An arginine on a loop of the target, 5-carboxymethyl-2-hydroxymuconate isomerase from Pseudomonadaceae, sits among the aromatic and acidic side chains of a 93-residue minibinder. All structures and binding effects described here are inferred by computation, and none has been observed in an experiment.

The target sequence is: MPHIAIDYTANLAGDLQPLGLPRKLHEAALALGVFPLNGLRTFARAIDHYHVGADTCDEAFIQIQVRIAPGRPEELRQRIVDTLFATAEQALATLIDKRPVGLQLEITEFDRRLTRMAGSLPTA

The starting binder is: NPFLELLEGLSAEERYEALMAKMEELLNQAKEANAAGDEEAREKAFDQFFFYMDYFYFEYYRHGYADYPFFDFFDRADDEIEKIDREARKKNQ

Predicted complex (target, then binder):
């Protein structure tokens, strides 16, 4: 069950929204064929209080954290990270060309024994 | 997906058992493909294993069955997958 969390500096809010980054990452994760649709959750948050580098050129940053279940072999983890990063890079290409913006994506794994789940979301 | 459609008609315990059996089958397919040097078949079996793993998680966490061998299964599966992964990397050198 992957969770994709997108944190971005608030100076990007107007430029980022029309690019549809959360939907594009959500669809790319589904297209990998290793995650069921009802396990995908994608979140985006504007960060109001931030510092990026020297703070001299209205610098901005987009941080993407992808939490997945443990146990996948290295080749599959690399395919997941490469696909999602390429998707983000492509979606943000005009923004990155237009202004000083950093982009970083990483994958982390949750602990099976320290995870709990509940709720009424569909499983199929 | 015919397998997921099959699950819809089962009880929660039956779905849990069917998912575990499916994942065991896919792990064995990955082992056989790896031994044969068939990288594509191994990757396909792993992709399917991890796809069904999320449904398996839902059945376990949603129902909280104390007697299900959930953690013992994954302790073994993780070791076997890591071994297959190491062997595949050596063959590609």
């Amino acid at each position: 069950m992957p969770h994709i969390a997108i944190d971005y500096t608030a100076n990007l809010a107007g430029d980022l929204q029309p690019l549809g980054l959360p939907r594009k990452l959500h669809e790319a994760a589904l297209a990998l064929g290793v995650f069921p649709l009802n396990g995908l959750r994608t979140f985006a948050r504007a960060i109001d209080h931030y510092h990026v580098g020297a703070d001299t050129c209205d610098e901005a940053f987009i941080q993407i954290q992808v939490r997945i279940a443990p146990g996948r072999p290295e080749e599959l983890r690399q395919r997941i990270v490469d696909t999602l990063f390429a998707t983000a890079e492509q979606a943000l290409a005009t923004l990155i060309d237009k202004r000083p913006v950093g982009l970083q994506l990483e994958i982390t794994e949750f602990d099976r024994r320290l995870t709990r789940m509940a709720g009424s979301l569909p499983t199929a | 997906n015919p397998f997921l459609e099959l699950l819809e008609g089962l009880s929660a315990e039956e779905r849990y058992e069917a998912l575990m059996a499916k994942m065991e089958e896919l792990l064995n397919q990955a082992k056989e493909a790896n031994a044969a040097g068939d990288e594509e078949a191994r990757e396909k079996a792993f992709d399917q294993f991890f796809f069904y793993m999320d449904y398996f998680y839902f059945e376990y966490y949603r129902h909280g069955y104390a007697d299900y061998p959930f953690f013992d299964f994954f302790d073994r599966a993780d070791d076997e997958i890591e071994k297959i992964d190491r062997e595949a990397r050596k063959k590609n050198q």

That arginine is the target's R112, and the binder meets it and the neighbouring surface with helices 3 and 4. Each round is compared with the working design, the best binder so far.

## Round 1: position 47

What does D to S at position 47 do? In helix 3, the binder's D47 rests against the target's V34 and forms a salt bridge with its R79.

Computed binding goes down, so aspartate stays. Serine only grazes the target's G33 and V34, and the missing charge pair is the likely cost.

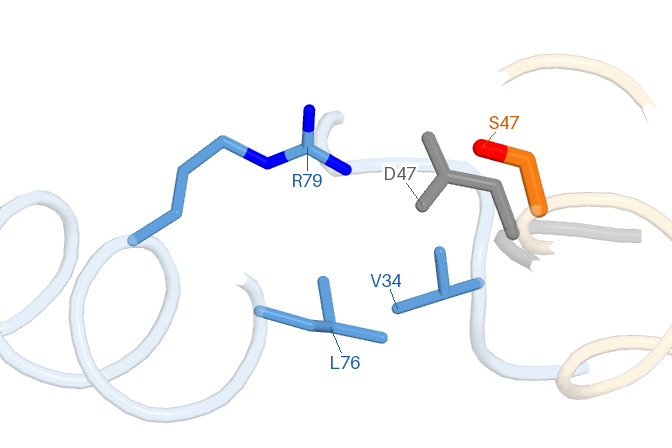
D to S at position 47, with the old side chain gray, the new one orange, and the target's V34, L76 and R79 blue. Dashes in these pictures mark polar contacts in a single prediction; the discussion ignores those that don't recur across predictions.

## Round 2: position 62

The binder's R62, further along helix 3, only brushes the target's T123. What follows from R to M at position 62?

Predicted affinity increases, and M62 joins the working design. Methionine lies against the target's M117 and A118. A flexible, nonpolar side chain probably suits this stretch of loop better than a charged one, which is costly to remove from water.

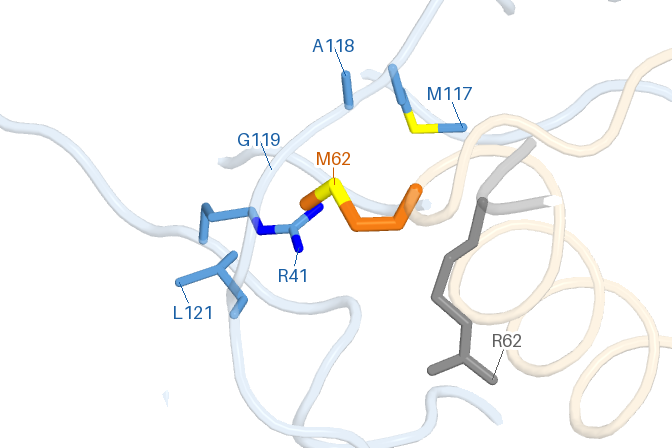
R to M at position 62 near the target's M117, A118, G119 and L121, with the old binder laid onto the new pose.

## Round 3: positions 53 and 57

How do M to E at position 53 and Y to E at position 57 fare together? Both original residues touch the target's A69, and the tyrosine also leans on and hydrogen bonds to its R112.

The pair is predicted to be neutral and is not kept. Both glutamates form salt bridges with the target's R112, so charge pairing may simply repay the lost packing.

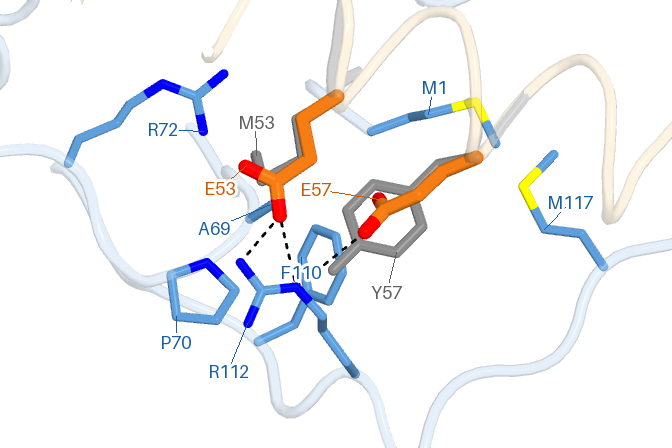
M to E at position 53 and Y to E at position 57, near the target's A69, F110 and R112.

## Round 4: positions 51 and 63

The binder's F51 covers the target's V34, F35 and P36, while the binder's H63 meets the target's T123. What comes of F to A at position 51 with H to N at position 63?

A large predicted loss follows, and both are dropped. Alanine reaches only the target's V34, and asparagine has no lasting contact. Uncovering the hydrophobic patch is a plausible cause, though the two effects cannot be separated.

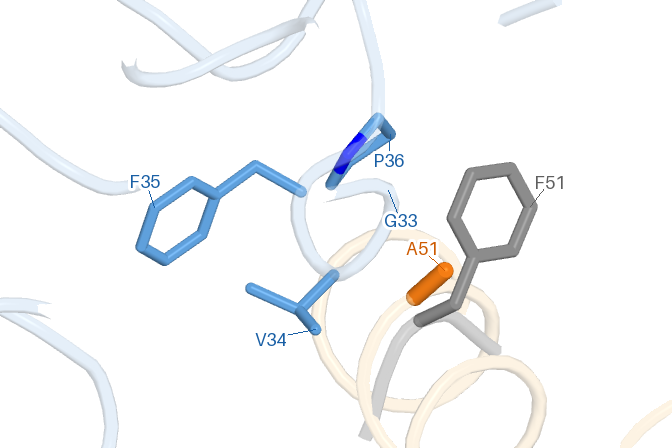
F to A at position 51, beside the target's V34, F35 and P36.

## Round 5: position 47

With M62 now in the binder, what does D to S at position 47 do? The aspartate still touches the target's V34 and pairs with its R79, but also lies near its negatively charged E75.

Predicted affinity decreases sharply, and aspartate is retained. This time serine hydrogen bonds to the target's R79, which suggests that a neutral hydroxyl cannot stand in for the charge.

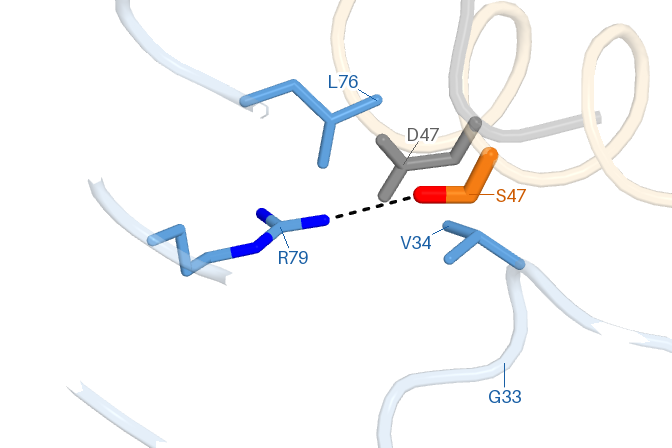
D to S at position 47, among the target's G33, V34, L76 and R79.

## Round 6: positions 51 and 71

What about F to M at position 51 together with F to H at position 71? The first ring spans the target's V34, F35 and P36; the second, in helix 4, lies against its R112 and R113.

The predicted effect is negative, so neither is kept. On the target, methionine holds V34 and F35 but misses P36, while histidine retains only R113. Either reduction in packing could be responsible.

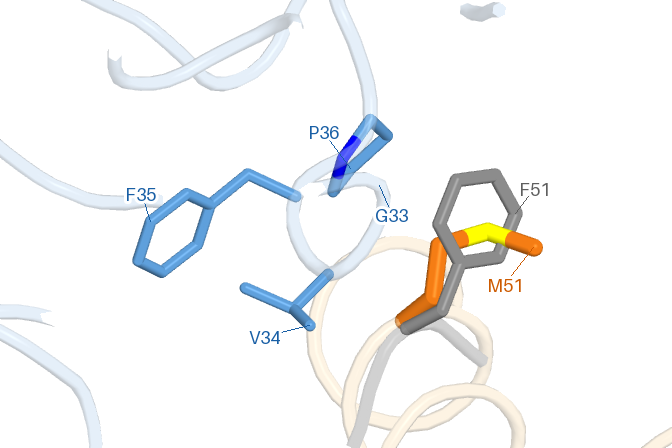
F to M at position 51, with the target's loop from G33 to P36.

## Round 7: positions 50 and 51

The binder's F50 nestles among the target's G71, R72, P73 and L76, and the next ring covers the target's V34 to P36. What happens with F to L at position 50 and F to V at position 51?

Computed binding goes down steeply, and both rings stay. The variant cannot be placed reliably on the target, so its contacts are unknown. Smaller aliphatic side chains may be unable to fill the space that the rings occupy.

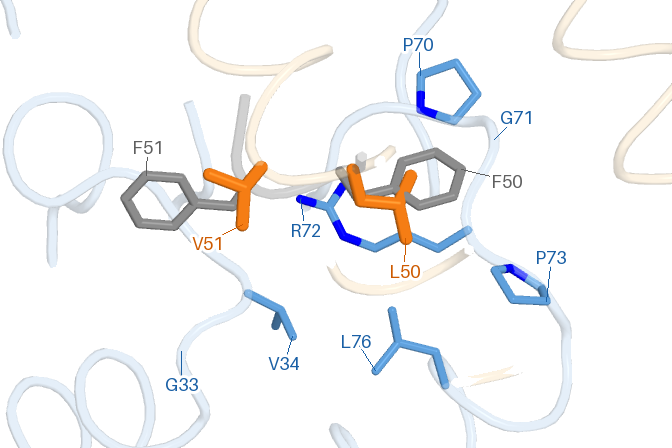
F to L at position 50 and F to V at position 51, with the target's V34, R72, P73 and L76.

## Round 8: position 81

In helix 4, the binder's I81 touches the target's P73. Does I to Q at position 81 matter?

It is predicted to be strongly deleterious and is discarded. Glutamine still touches that proline, so the local contact does not explain the result. A polar amide may suit the nonpolar ring poorly, and packing against the target's N38 and E74 is also lost elsewhere.

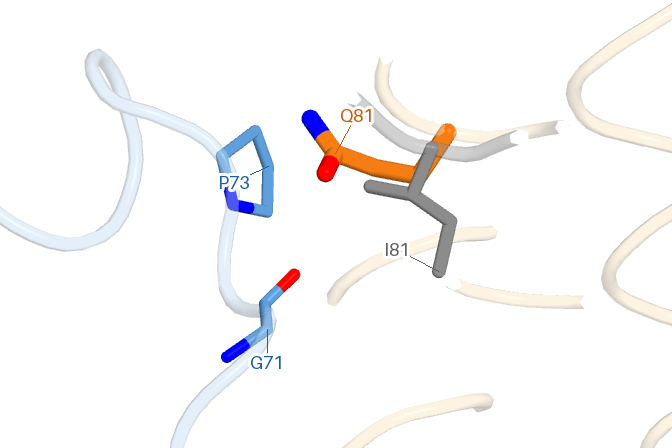
I to Q at position 81, next to the target's G71 and P73.

## Round 9: position 71

What does an added hydroxyl bring, in F to Y at position 71? The original ring lies along the target's R112 and R113.

Predicted affinity is essentially unchanged, and phenylalanine remains. Tyrosine contacts the same arginines, so the shared ring probably does the work.

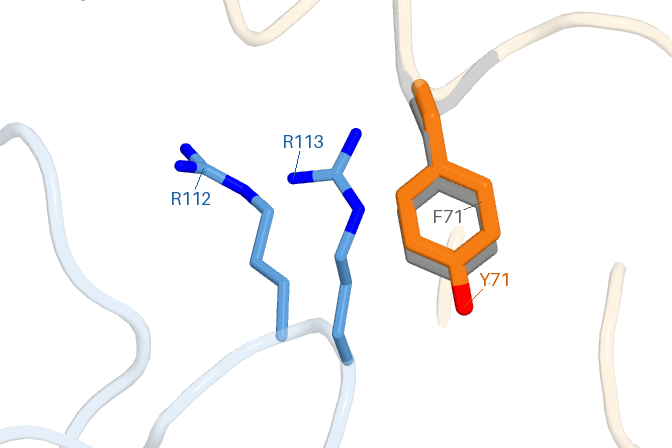
F to Y at position 71, alongside the target's R112 and R113.

## Round 10: position 74

The binder's F74 also rests on the target's R112. How does F to L at position 74 turn out?

Computed binding holds about level, and the substitution is not adopted. Leucine keeps the packing and adds a backbone hydrogen bond to that arginine. New salt bridges nearby may offset a hydrogen bond lost by the binder's Y57.

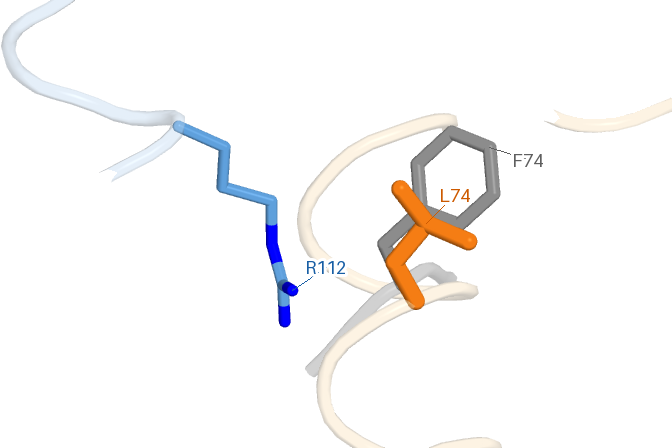
F to L at position 74, by the target's R112.

## Round 11: position 43

What if an acid is shortened, with E to D at position 43? The binder's E43, in helix 3, presses against the target's similarly charged E75.

The predicted effect is neutral, so glutamate stays. Aspartate touches the same target residue, presumably leaving any repulsion in place.

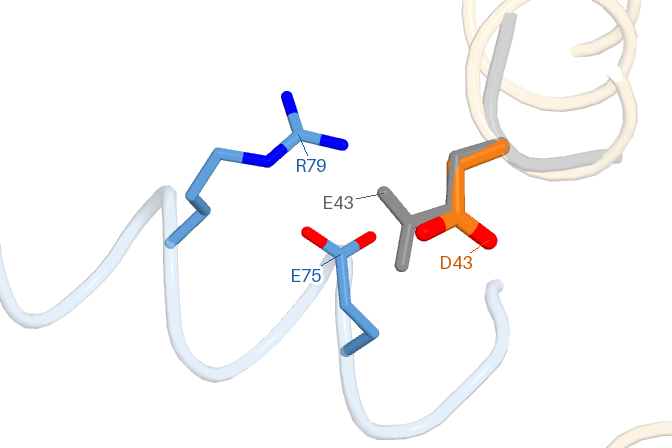
E to D at position 43, near the target's E75 and R79.

## Round 12: position 74

What does F to S at position 74 do, putting a small polar group where a ring meets the target's R112?

There is no clear predicted gain or loss, and the working design stands. Serine hydrogen bonds to that arginine. Taken with leucine, this suggests a tolerant position.

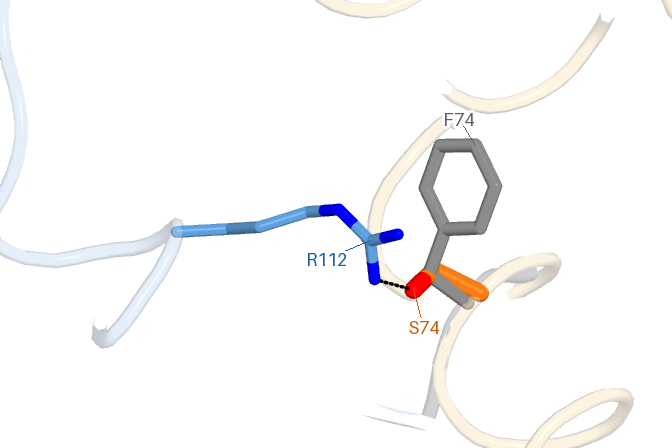
F to S at position 74, with the target's R112.

## Round 13: position 47

D to G at position 47 removes the side chain that touches the target's V34 and pairs with its R79, close to its E75. What is the net effect?

Predicted affinity decreases, and glycine is rejected. It makes only glancing contact with the target's V34 and L76. Losing the salt bridge apparently outweighs any relief from the neighbouring negative charge.

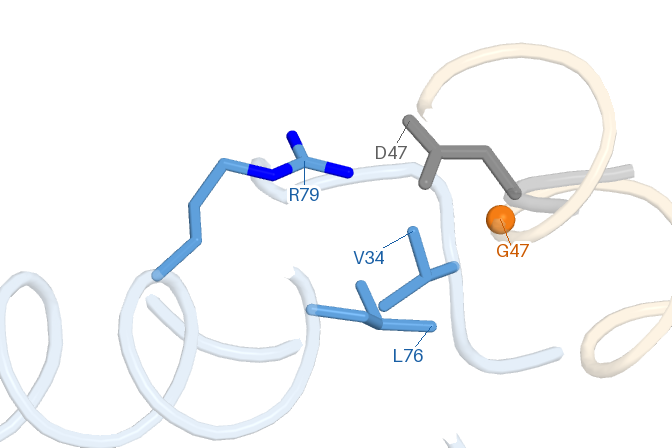
D to G at position 47, facing the target's V34, L76 and R79.

## Round 14: position 47

And D to M at position 47, which offers the target's V34 and R79 a long nonpolar side chain in place of the acid?

The predicted loss is large, so aspartate again stays. Methionine settles against the target's G33 and V34, and the binder's E43 takes over pairing with the target's R79. Neither seems to replace a salt bridge made from position 47.

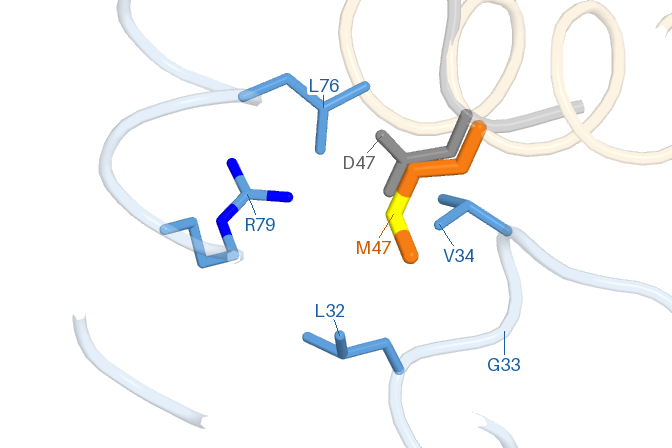
D to M at position 47, amid the target's G33, V34, L76 and R79.

## Round 15: positions 46 and 54

What results from F to I at position 46 with D to Y at position 54? In helix 3, the phenylalanine touches the target's P73, while the aspartate meets its P36 and forms a salt bridge with its R72.

The predicted effect is strongly negative, and neither is carried forward. No trustworthy arrangement of the complex emerges. Lost charge pairing, crowding by tyrosine or poorer packing by isoleucine could each contribute.

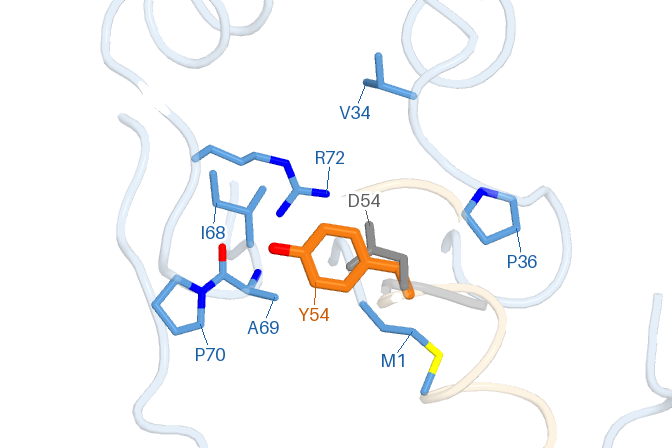
D to Y at position 54 near the target's M1, P36 and R72, with the variant laid onto the earlier design's pose.

## Round 16: positions 8 and 59

The binder's E8, in a loop, skims the target's A124, and the binder's E59, in helix 3, rests on the target's T123. What do E to D at position 8 and E to D at position 59 do together?

Computed binding goes up, and both enter the working design. The binder's D8 has no persistent target contact, and its D59 only grazes the target's T123. These contacts do not explain the gain, and neither substitution can be credited alone.

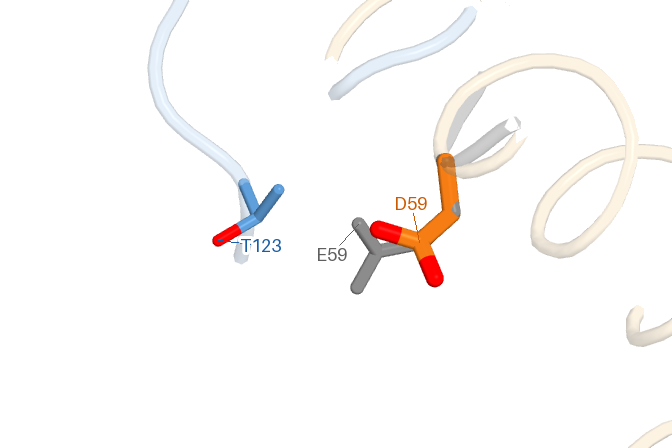
E to D at position 59, beside the target's T123.

## What the target wants

The best design overall carries D8, D59 and M62, has a confidently modelled interface, and is predicted to bind better than the start: NPFLELLDGLSAEERYEALMAKMEELLNQAKEANAAGDEEAREKAFDQFFFYMDYFYFDYYMHGYADYPFFDFFDRADDEIEKIDREARKKNQ

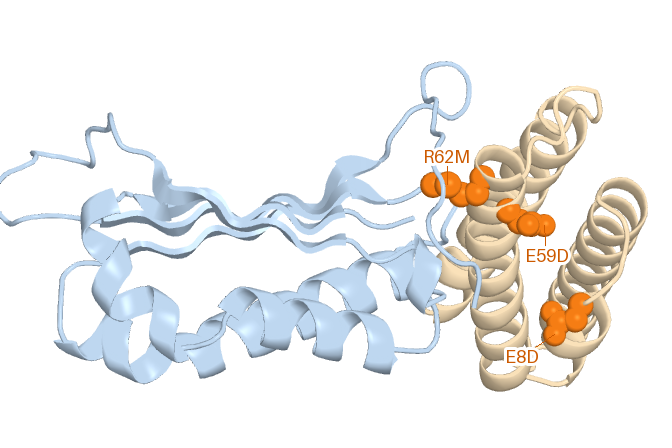
The whole final complex, with the target pale blue, the binder pale orange, and side chains that differ from the start as orange spheres.

The predictions favor an aspartate at binder position 47 to pair with the target's R79, a nonpolar methionine at 62 against the target's M117 and A118, and isoleucine over glutamine at 81. They also favor keeping the binder's F46, F50 and F51 against the target's proline-bearing loops, and its D54 opposite the target's R72, although that evidence comes only from paired substitutions.

Around the target's R112 there is more freedom: tyrosine at binder position 71, leucine or serine at 74, and glutamates together at 53 and 57 are each predicted to be neutral. The changes to avoid, on these predictions, are removing the charge at 47, putting a polar amide at 81 and, less certainly, shrinking the central aromatic side chains of helix 3.